Client: The target is a BON domain-containing protein from Actinoplanes missouriensis. Its site is a beta-sheet face and the neighbouring C-terminal tail, and the design is an 81-residue minibinder.

Target sequence: MRLTLASIAAAGEAITGNDAEEMISSIRAAFAAESEIEHVSVRIRTGFIAVGIFTVAAETARTNSCIRGVLERLGFANYSIRNVPLPEVVLEENSR

Starting binder: DRSYRMEVVQRVVNGRRFVRVRIRDRNGRIVAPSDREGRVILLDSYRRRNARGELVEVVVLTVEIFEGDYSYYKLFIIIRQ

Co-folded model of the target and the binder:
């Protein structure tokens, strides 16, 4: 499993209340339509929107291209994409 | 059975942000401790099916770690049933 982090600049400013929820929902829905994406996490932070894209496949260039396409389709023009290093993973379910 | 729990505490000391991560096993013992200057970027959980078709919970924490003028991301993942 791999994480790619997209940081969308919050140009124009604080998004609050129902507008924030609608934006989060739209981002999640747009990424959920992409078959290679396992999960999408969206959080609004001070100054940016953090979008975590979780994939099983390790093809960074394809993942980045997919993310750019989705964000541009949603109308976001000012964002950055960073691939996160392999995780420290604590696997739990044993026994059986 | 055995179930890990992730505890995350953010704090500010003299204007500097710190993130403490503690993962506890079922007996309350701490494994994989981390306490670094940084901030939480993402904390989330979701469910997926593993290779045996079993429904598992995936807990994900992404922290930005600050080192002077540089930062990087650290990813913690717990998979539990």
């Amino acid at each position: 499993m791999r994480l790619t982090l997209a940081s969308i600049a919050a140009a124009g400013e604080a998004i609050t209340g129902n507008d924030a929820e609608e934006m989060i929902s739209s981002i999640r829905a747009a990424f959920a339509a992409e078959s290679e994406i396992e999960h999408v996490s969206v959080r609004i932070r001070t100054g940016f929107i953090a979008v975590g894209i979780f994939t099983v496949a390790a093809e960074t260039a394809r993942t980045n291209s997919c993310i750019r396409g989705v964000l541009e389709r949603l109308g976001f023009a000012n964002y950055s994409i960073r691939n996160v290093p392999l995780p420290e993973v604590v696997l739990e379910e044993n026994s059986r | 059975d055995r179930s890990y729990r992730m505890e995350v505490v953010q704090r500010v000391v003299n204007g500097r942000r710190f993130v403490r991560v503690r993962i506890r096993d079922r007996n309350g013992r701490i494994v994989a401790p981390s306490d670094r200057e940084g901030r939480v970027i993402l904390l989330d959980s979701y469910r997926r099916r593993n290779a045996r078709g079993e429904l598992v919970e995936v807990v994900v924490l992404t922290v930005e770690i600050f080192e002077g003028d540089y930062s990087y991301y650290k990813l913690f993942i717990i998979i539990r049933q």

Consultant: All structures and binding changes here are a model's predictions rather than experimental observations. Initially, binder strands 3 and 4 meet the target's sheet, while strand 5 also reaches its tail. Every replacement is in the binder, and each mutant is compared with the baseline, the best design so far.

Client: What happens with Arg39 to His in strand 3, plus Arg80 to Tyr and Gln81 to Leu at the C-terminus?

Consultant: That mutant ranks far worse. Tyr80 and Leu81 settle against target Glu93 and Asn94, but His39 loses arginine's contact with target Phe48, and the binder shifts. The added tail contacts apparently cannot compensate.

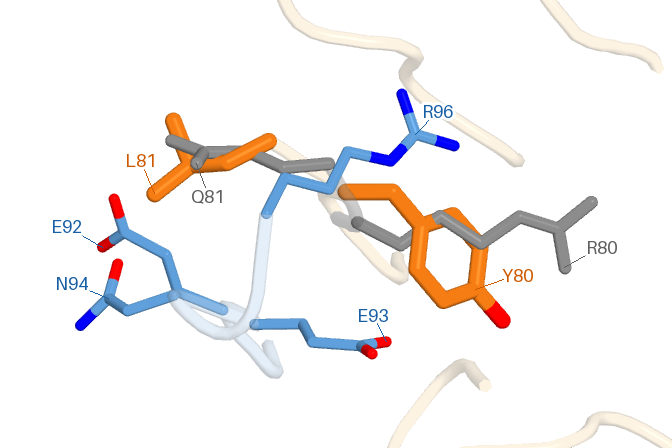
Gln81 to Leu and Arg80 to Tyr near target Glu93 and Asn94, with old side chains gray, new ones orange and target residues blue. Each close-up shows one of several predicted models, with close polar atoms joined by dashes; the text follows the consensus of the predictions, so the two can differ.

Client: And Ser3 to Asn, Ala32 to Leu and Ile78 to Trp?

Consultant: They come out far behind in the prediction. Leu32 reaches target Glu88 and Val89, Trp78 reaches target Leu91 and Glu93, and Asn3 stays unengaged. However, contacts with target Phe48, Ala50 and Glu92 disappear, suggesting that bulk beside the tail disturbs the fit elsewhere.

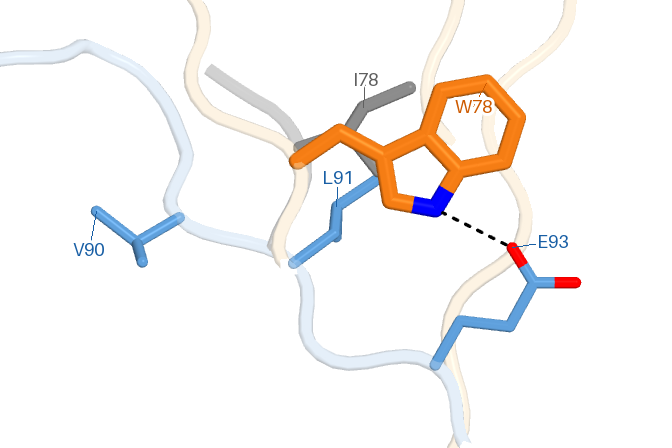
Ile78 to Trp beside target Val90, Leu91 and Glu93.

Client: What about Arg2 to Pro in the opening loop, with Tyr46 to Thr in strand 3?

Consultant: The pair is predicted to be severely damaging, leaving no reliable placement for the binder. Arg2 only grazes the tail, whereas Tyr46 hydrogen-bonds to target Glu38 and rests against target His39. Threonine may be too short to do likewise.

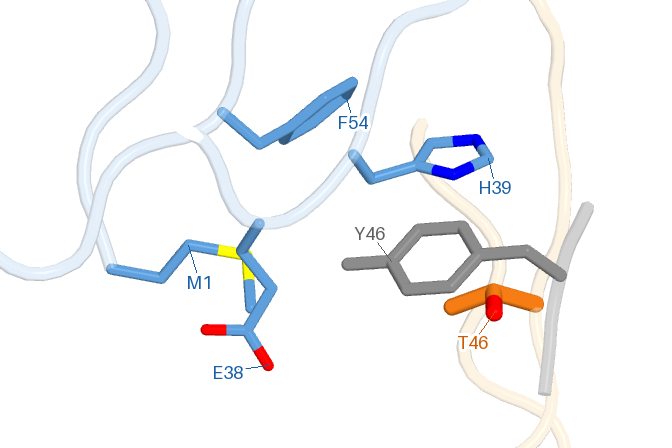
Tyr46 to Thr among target Met1, Glu38, His39 and Phe54.

Client: How do Tyr4 to Ile and Val58 to Ile fare?

Consultant: They rank worse. Tyr4 lies against target Leu91 and Glu92, while Ile4 meets target Val90 instead. Position 58, in strand 4, only brushes target Met1 either way, so the missing aromatic ring is the likelier cause.

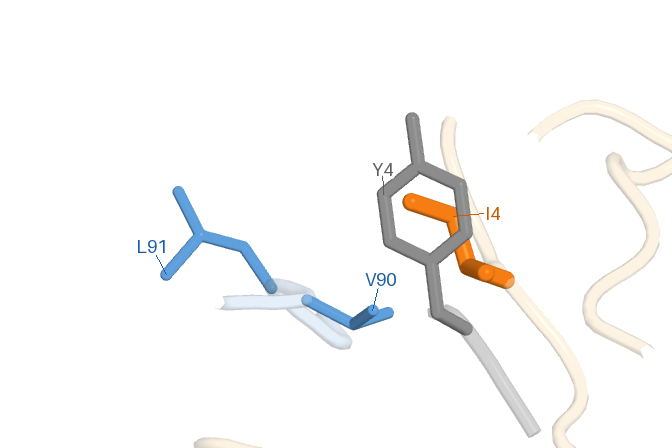
Tyr4 to Ile near target Val90 and Leu91, with the old binder superimposed on the new pose.

Client: What of Glu54 to Pro in strand 4 and Lys74 to Ala in strand 5?

Consultant: They are predicted to be tolerated, ranking about level, and are not kept. Position 54 has no lasting contact. Ala74 gives up lysine's salt bridge to target Glu88, which seems dispensable here, although a new backbone hydrogen bond between binder Tyr4 and target Glu93 may compensate.

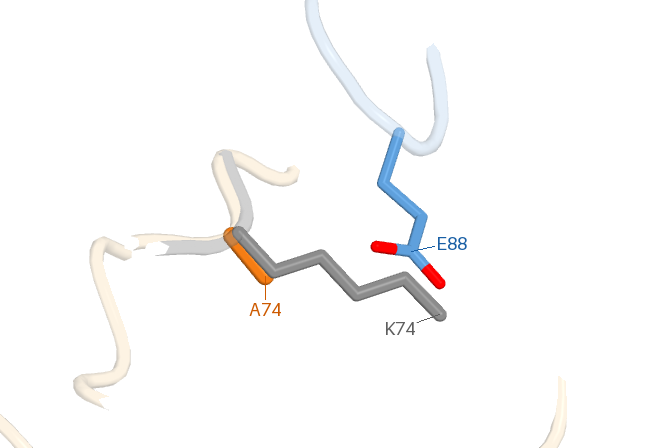
Lys74 to Ala opposite target Glu88.

Client: Suppose the replacements are Val40 to Pro, Leu42 to Val and Arg80 to Lys?

Consultant: Together they are expected to hurt greatly, and no dependable complex emerges. In strand 3, Leu42 sits against target Ser41, Arg43 and Ala50. Valine shortens that reach, while proline could distort the strand. Arg80 has little contact to lose.

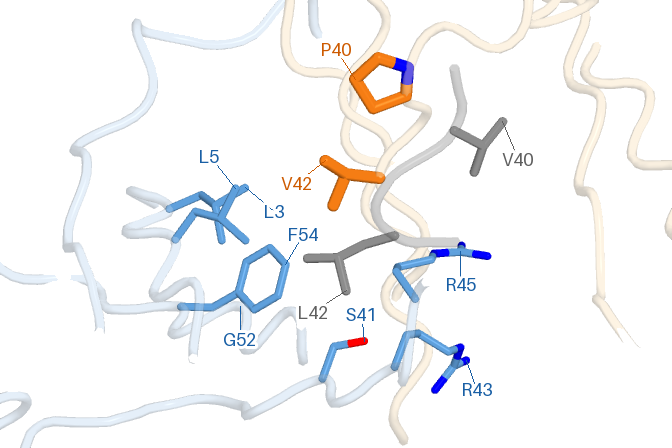
Leu42 to Val and Val40 to Pro, overlaid on the baseline pose near target Ser41, Arg43 and Arg45.

Client: And Leu42 to Ser, Leu43 to Glu and Lys74 to Asn?

Consultant: This mutant ranks far worse, with its position on the target unresolved. Leu42 supplies packing and Leu43 a backbone hydrogen bond to target Arg43. Making both polar plausibly removes nonpolar surface that seats strand 3, though Lys74's salt bridge goes too.

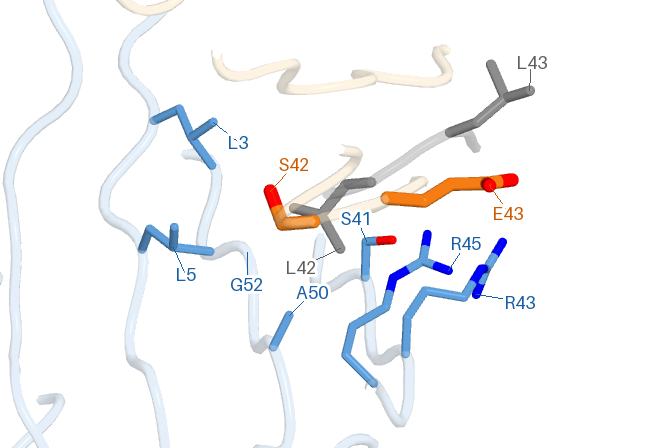
Leu42 to Ser and Leu43 to Glu, overlaid on the baseline pose near target Ser41, Arg43 and Ala50.

Client: What do Asp44 to Asn and Arg80 to Leu do?

Consultant: They fall far behind in the prediction, without a trustworthy pose. Asp44, in strand 3, hydrogen-bonds to target His39 and Ser41. Asparagine is similar in size but loses the charge and trades an acceptor for a donor, which may spoil that pairing. Its effect is not separated from Leu80's.

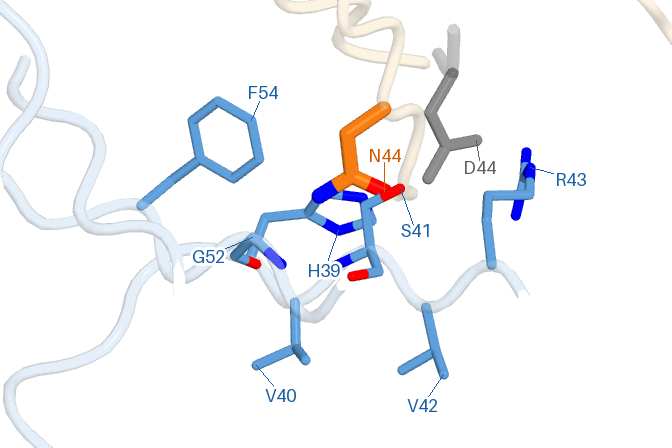
Asp44 to Asn, overlaid on the baseline pose beside target His39 and Ser41.

Client: How about Tyr4 to Trp, Leu42 to Glu and Val60 to Ser?

Consultant: These are predicted to be highly damaging, and the binder cannot be placed with confidence. All three original residues contact the target, with strand 4's Val60 against target Phe54. Burying a charge at 42 and a hydroxyl at 60 is probably costly, since both must shed water.

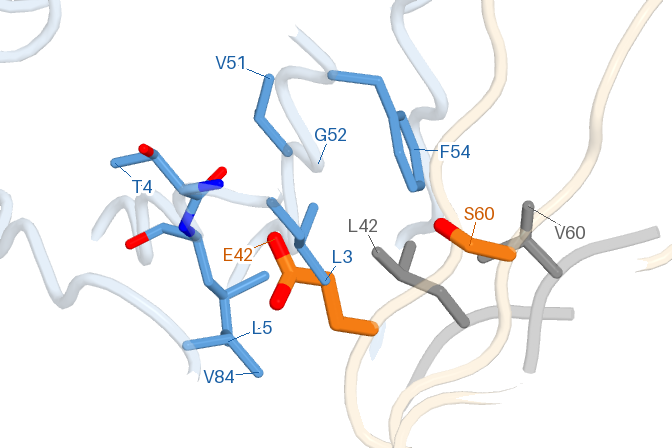
Leu42 to Glu and Val60 to Ser, overlaid on the baseline pose near target Leu3, Leu5 and Phe54.

Client: What follows from Ala32 to Glu, Pro33 to Arg and Thr62 to Val?

Consultant: The mutant ranks better and becomes the baseline. Direct contacts explain little: Glu32 grazes target Leu91, Arg33 has no steady partner, and Val62 touches target Leu3 less than threonine does. Elsewhere, binder Leu75, Ile78 and Ile79 gain contacts with target Leu86, Leu91 and Val90, while Lys74's salt bridge lapses. Removing proline and adding valine may favor more regular strands.

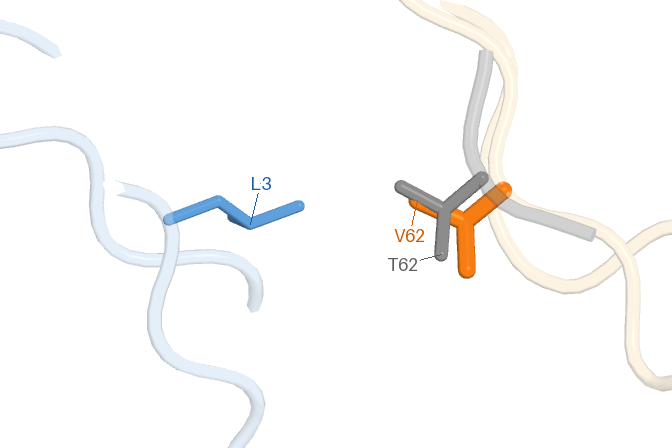
Thr62 to Val next to target Leu3.

Client: From there, what about Gln10 to Glu, Arg39 to Ile and Tyr46 to Trp?

Consultant: They come out ahead in the prediction, and all carry forward. Trp46 preserves tyrosine's hydrogen bond to target Glu38 and its contacts with target His39 and Phe54, while adding target Met1. The larger ring is the likeliest contributor, since Glu10 is unengaged and Ile39 gives up target Phe48.

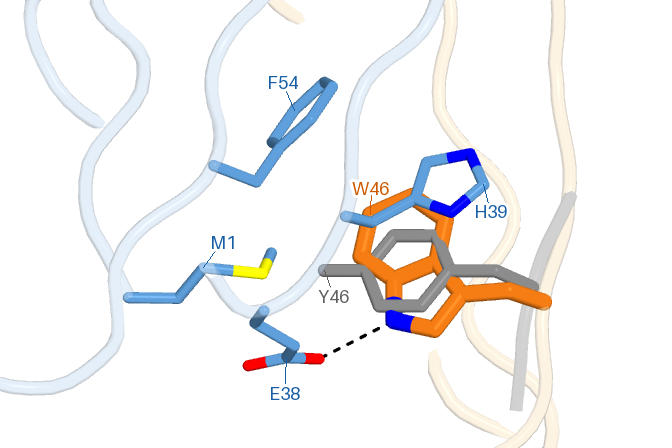
Tyr46 to Trp among target Met1, Glu38, His39 and Phe54.

Client: And Ser3 to Gly, Asp35 to Glu and Gln81 to Asn?

Consultant: The ranking is about the same, so the baseline stands. The terminal loops lose hydrogen bonds from Ser3 to target Glu93 and from Gln81 to target Ser95, and position 35 remains unengaged. New backbone bonds to the tail from binder Tyr4 and Ile77 may offset the losses.

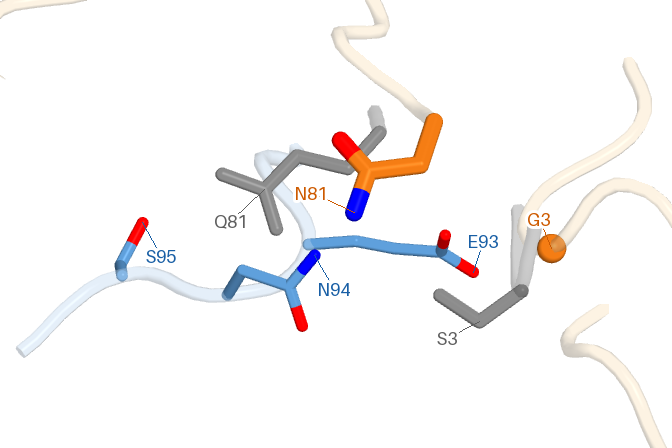
Gln81 to Asn and Ser3 to Gly around target Glu93, Asn94 and Ser95.

Client: What happens with Trp46 to Tyr, Val60 to Ala and Ile77 to Lys?

Consultant: That combination is expected to hurt badly. Tyr46 loses target Met1, and Ala60 still meets target Phe54 but offers less surface. Lys77 gains backbone bonds to the tail yet loses target Pro87. Thinner hydrophobic packing is a reasonable explanation.

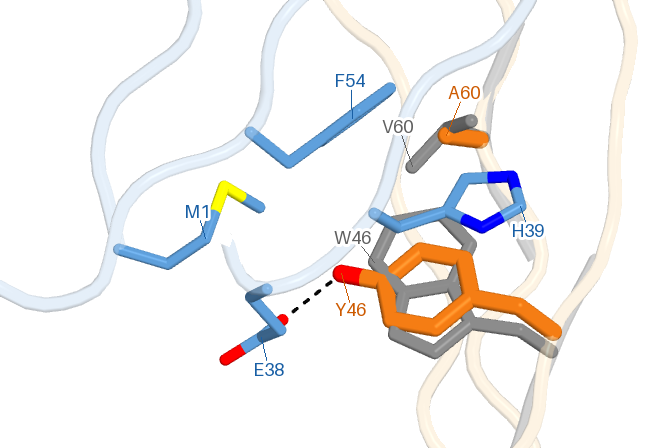
Trp46 to Tyr and Val60 to Ala near target Met1, Glu38, His39 and Phe54.

Client: How do Tyr73 to Ala and Leu75 to Trp, both in strand 5, compare?

Consultant: They are predicted to be advantageous and enter the baseline. Leu75 contacts target Leu3 and Pro87. Trp75 keeps those, adds target Met1, Arg2, Phe54, Val84 and Leu86, and hydrogen-bonds to the backbone of target Pro85, bridging sheet and tail. Ala73 retains target Val84 but gives up target Leu5 and Arg82; its smallness may help accommodate the indole ring.

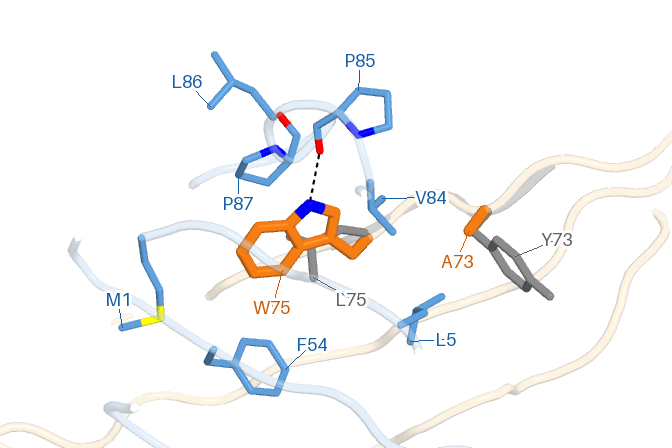
Leu75 to Trp and Tyr73 to Ala with target Met1, Phe54 and Val84 through Pro87.

Client: What about Ile41 to Val, Ser45 to Pro and Lys74 to Arg?

Consultant: This mutant ranks far worse. Position 41 stays in light contact, and Arg74 pairs with target Glu88, as lysine again does in this baseline. Pro45 has no steady partner, but hydrogen bonds from binder Val40 to target Arg43 and binder Trp46 to target Glu38 vanish, suggesting that proline distorts strand 3.

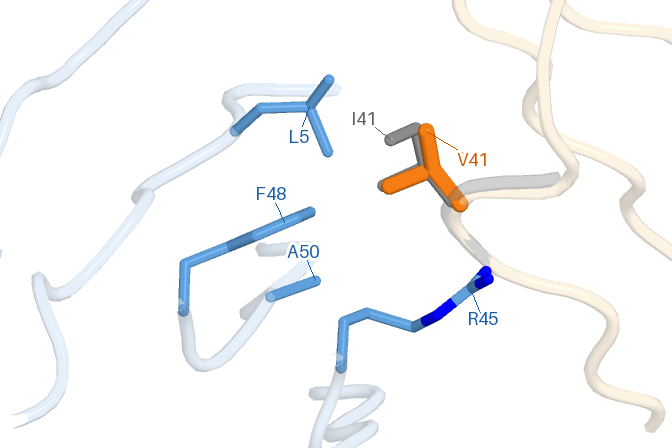
Ile41 to Val near target Leu5, Arg45, Phe48 and Ala50.

Client: And Glu54 to Met with Phe76 to Tyr?

Consultant: They come out about level in the prediction and are not retained. Either ring at 76 lies against target Val89, with no hydrogen bond from the added hydroxyl to the target. Position 54 merely skims target Ser95 in both designs.

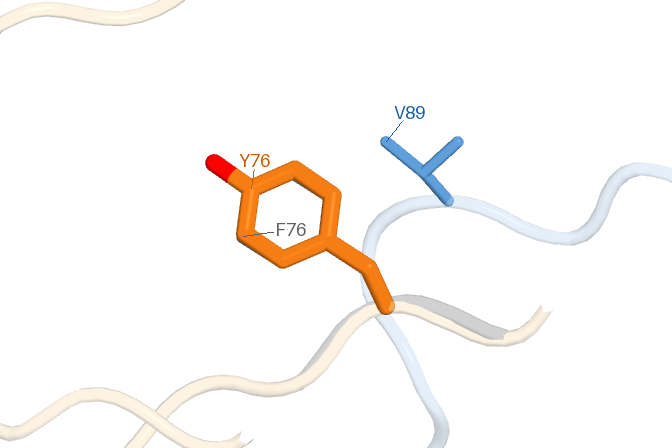
Phe76 to Tyr beside target Val89.

Client: What is the result of Trp46 to Tyr, Glu64 to Ile and Trp75 to Phe?

Consultant: They are predicted to be very damaging. The binder moves, Tyr46 has no stable contact, and Phe75 covers less of the target and cannot donate the hydrogen bond to target Pro85. Ile64 exchanges a salt bridge with target Arg82 for contact with target Leu5. Any of these could contribute.

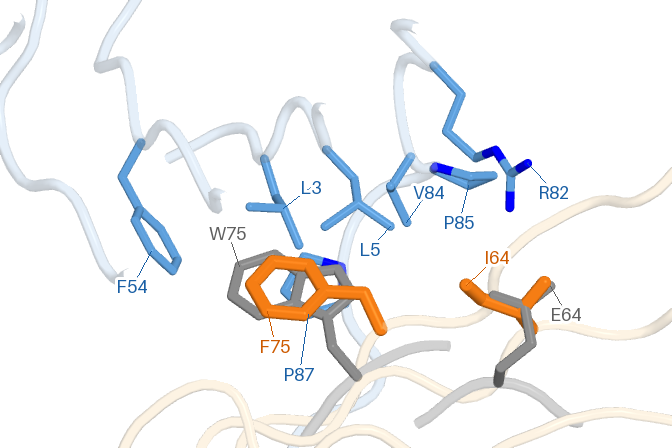
Trp75 to Phe and Glu64 to Ile near target Leu3, Leu5, Arg82 and Pro85.

Client: How about Val40 to Pro, Asp44 to Glu and Ala73 to Ser?

Consultant: The prediction puts them far behind. Glu44 keeps the hydrogen bonds to target His39 and Ser41, and Ser73 adds one to target Arg82. Pro40 retains a backbone bond to target Arg45 but loses the one to target Arg43. Contacts hardly explain so large a drop; strain from proline or the longer glutamate might.

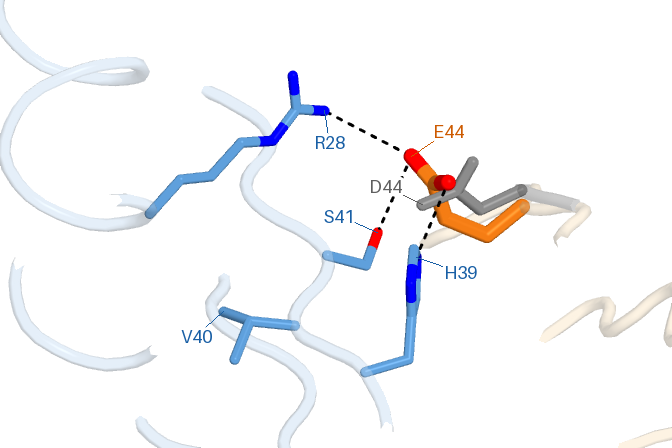
Asp44 to Glu near target Arg28, His39, Val40 and Ser41.

Client: Which design is best overall?

Consultant: The one carrying Glu10, Glu32, Arg33, Ile39, Trp46, Val62, Ala73 and Trp75. It ranks far better than the start, with a confidently predicted interface.

Its sequence: DRSYRMEVVERVVNGRRFVRVRIRDRNGRIVERSDREGIVILLDSWRRRNARGELVEVVVLVVEIFEGDYSYAKWFIIIRQ

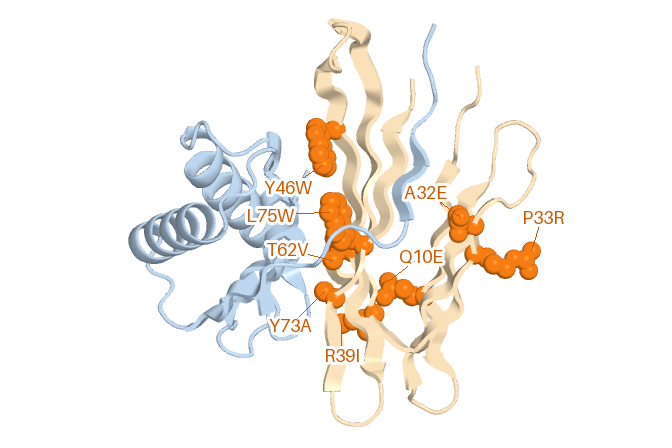
The whole final complex, with the target pale blue, the binder pale orange and side chains that differ from the start as orange spheres.

Client: So what does this target want from a binder?

Consultant: The predictions favor tryptophan at binder positions 46 and 75, where broad rings contact target Met1 and Phe54 and each supplies a hydrogen bond. They also favor nonpolar support from Leu42, Val60, Val62 and Ile77, a small Ala73 alongside Trp75, Tyr4 against the tail, and Asp44 facing target His39 and Ser41. Backbone bonds link binder Val40 to the sheet and binder positions 75, 77 and 79 to the tail.

Because the replacements come in groups, these individual preferences are inferences. The predictions argue against proline at 40 or 45, polar residues at 42 or 60, smaller rings at 46 or 75, and extra tail contacts gained at the sheet's expense.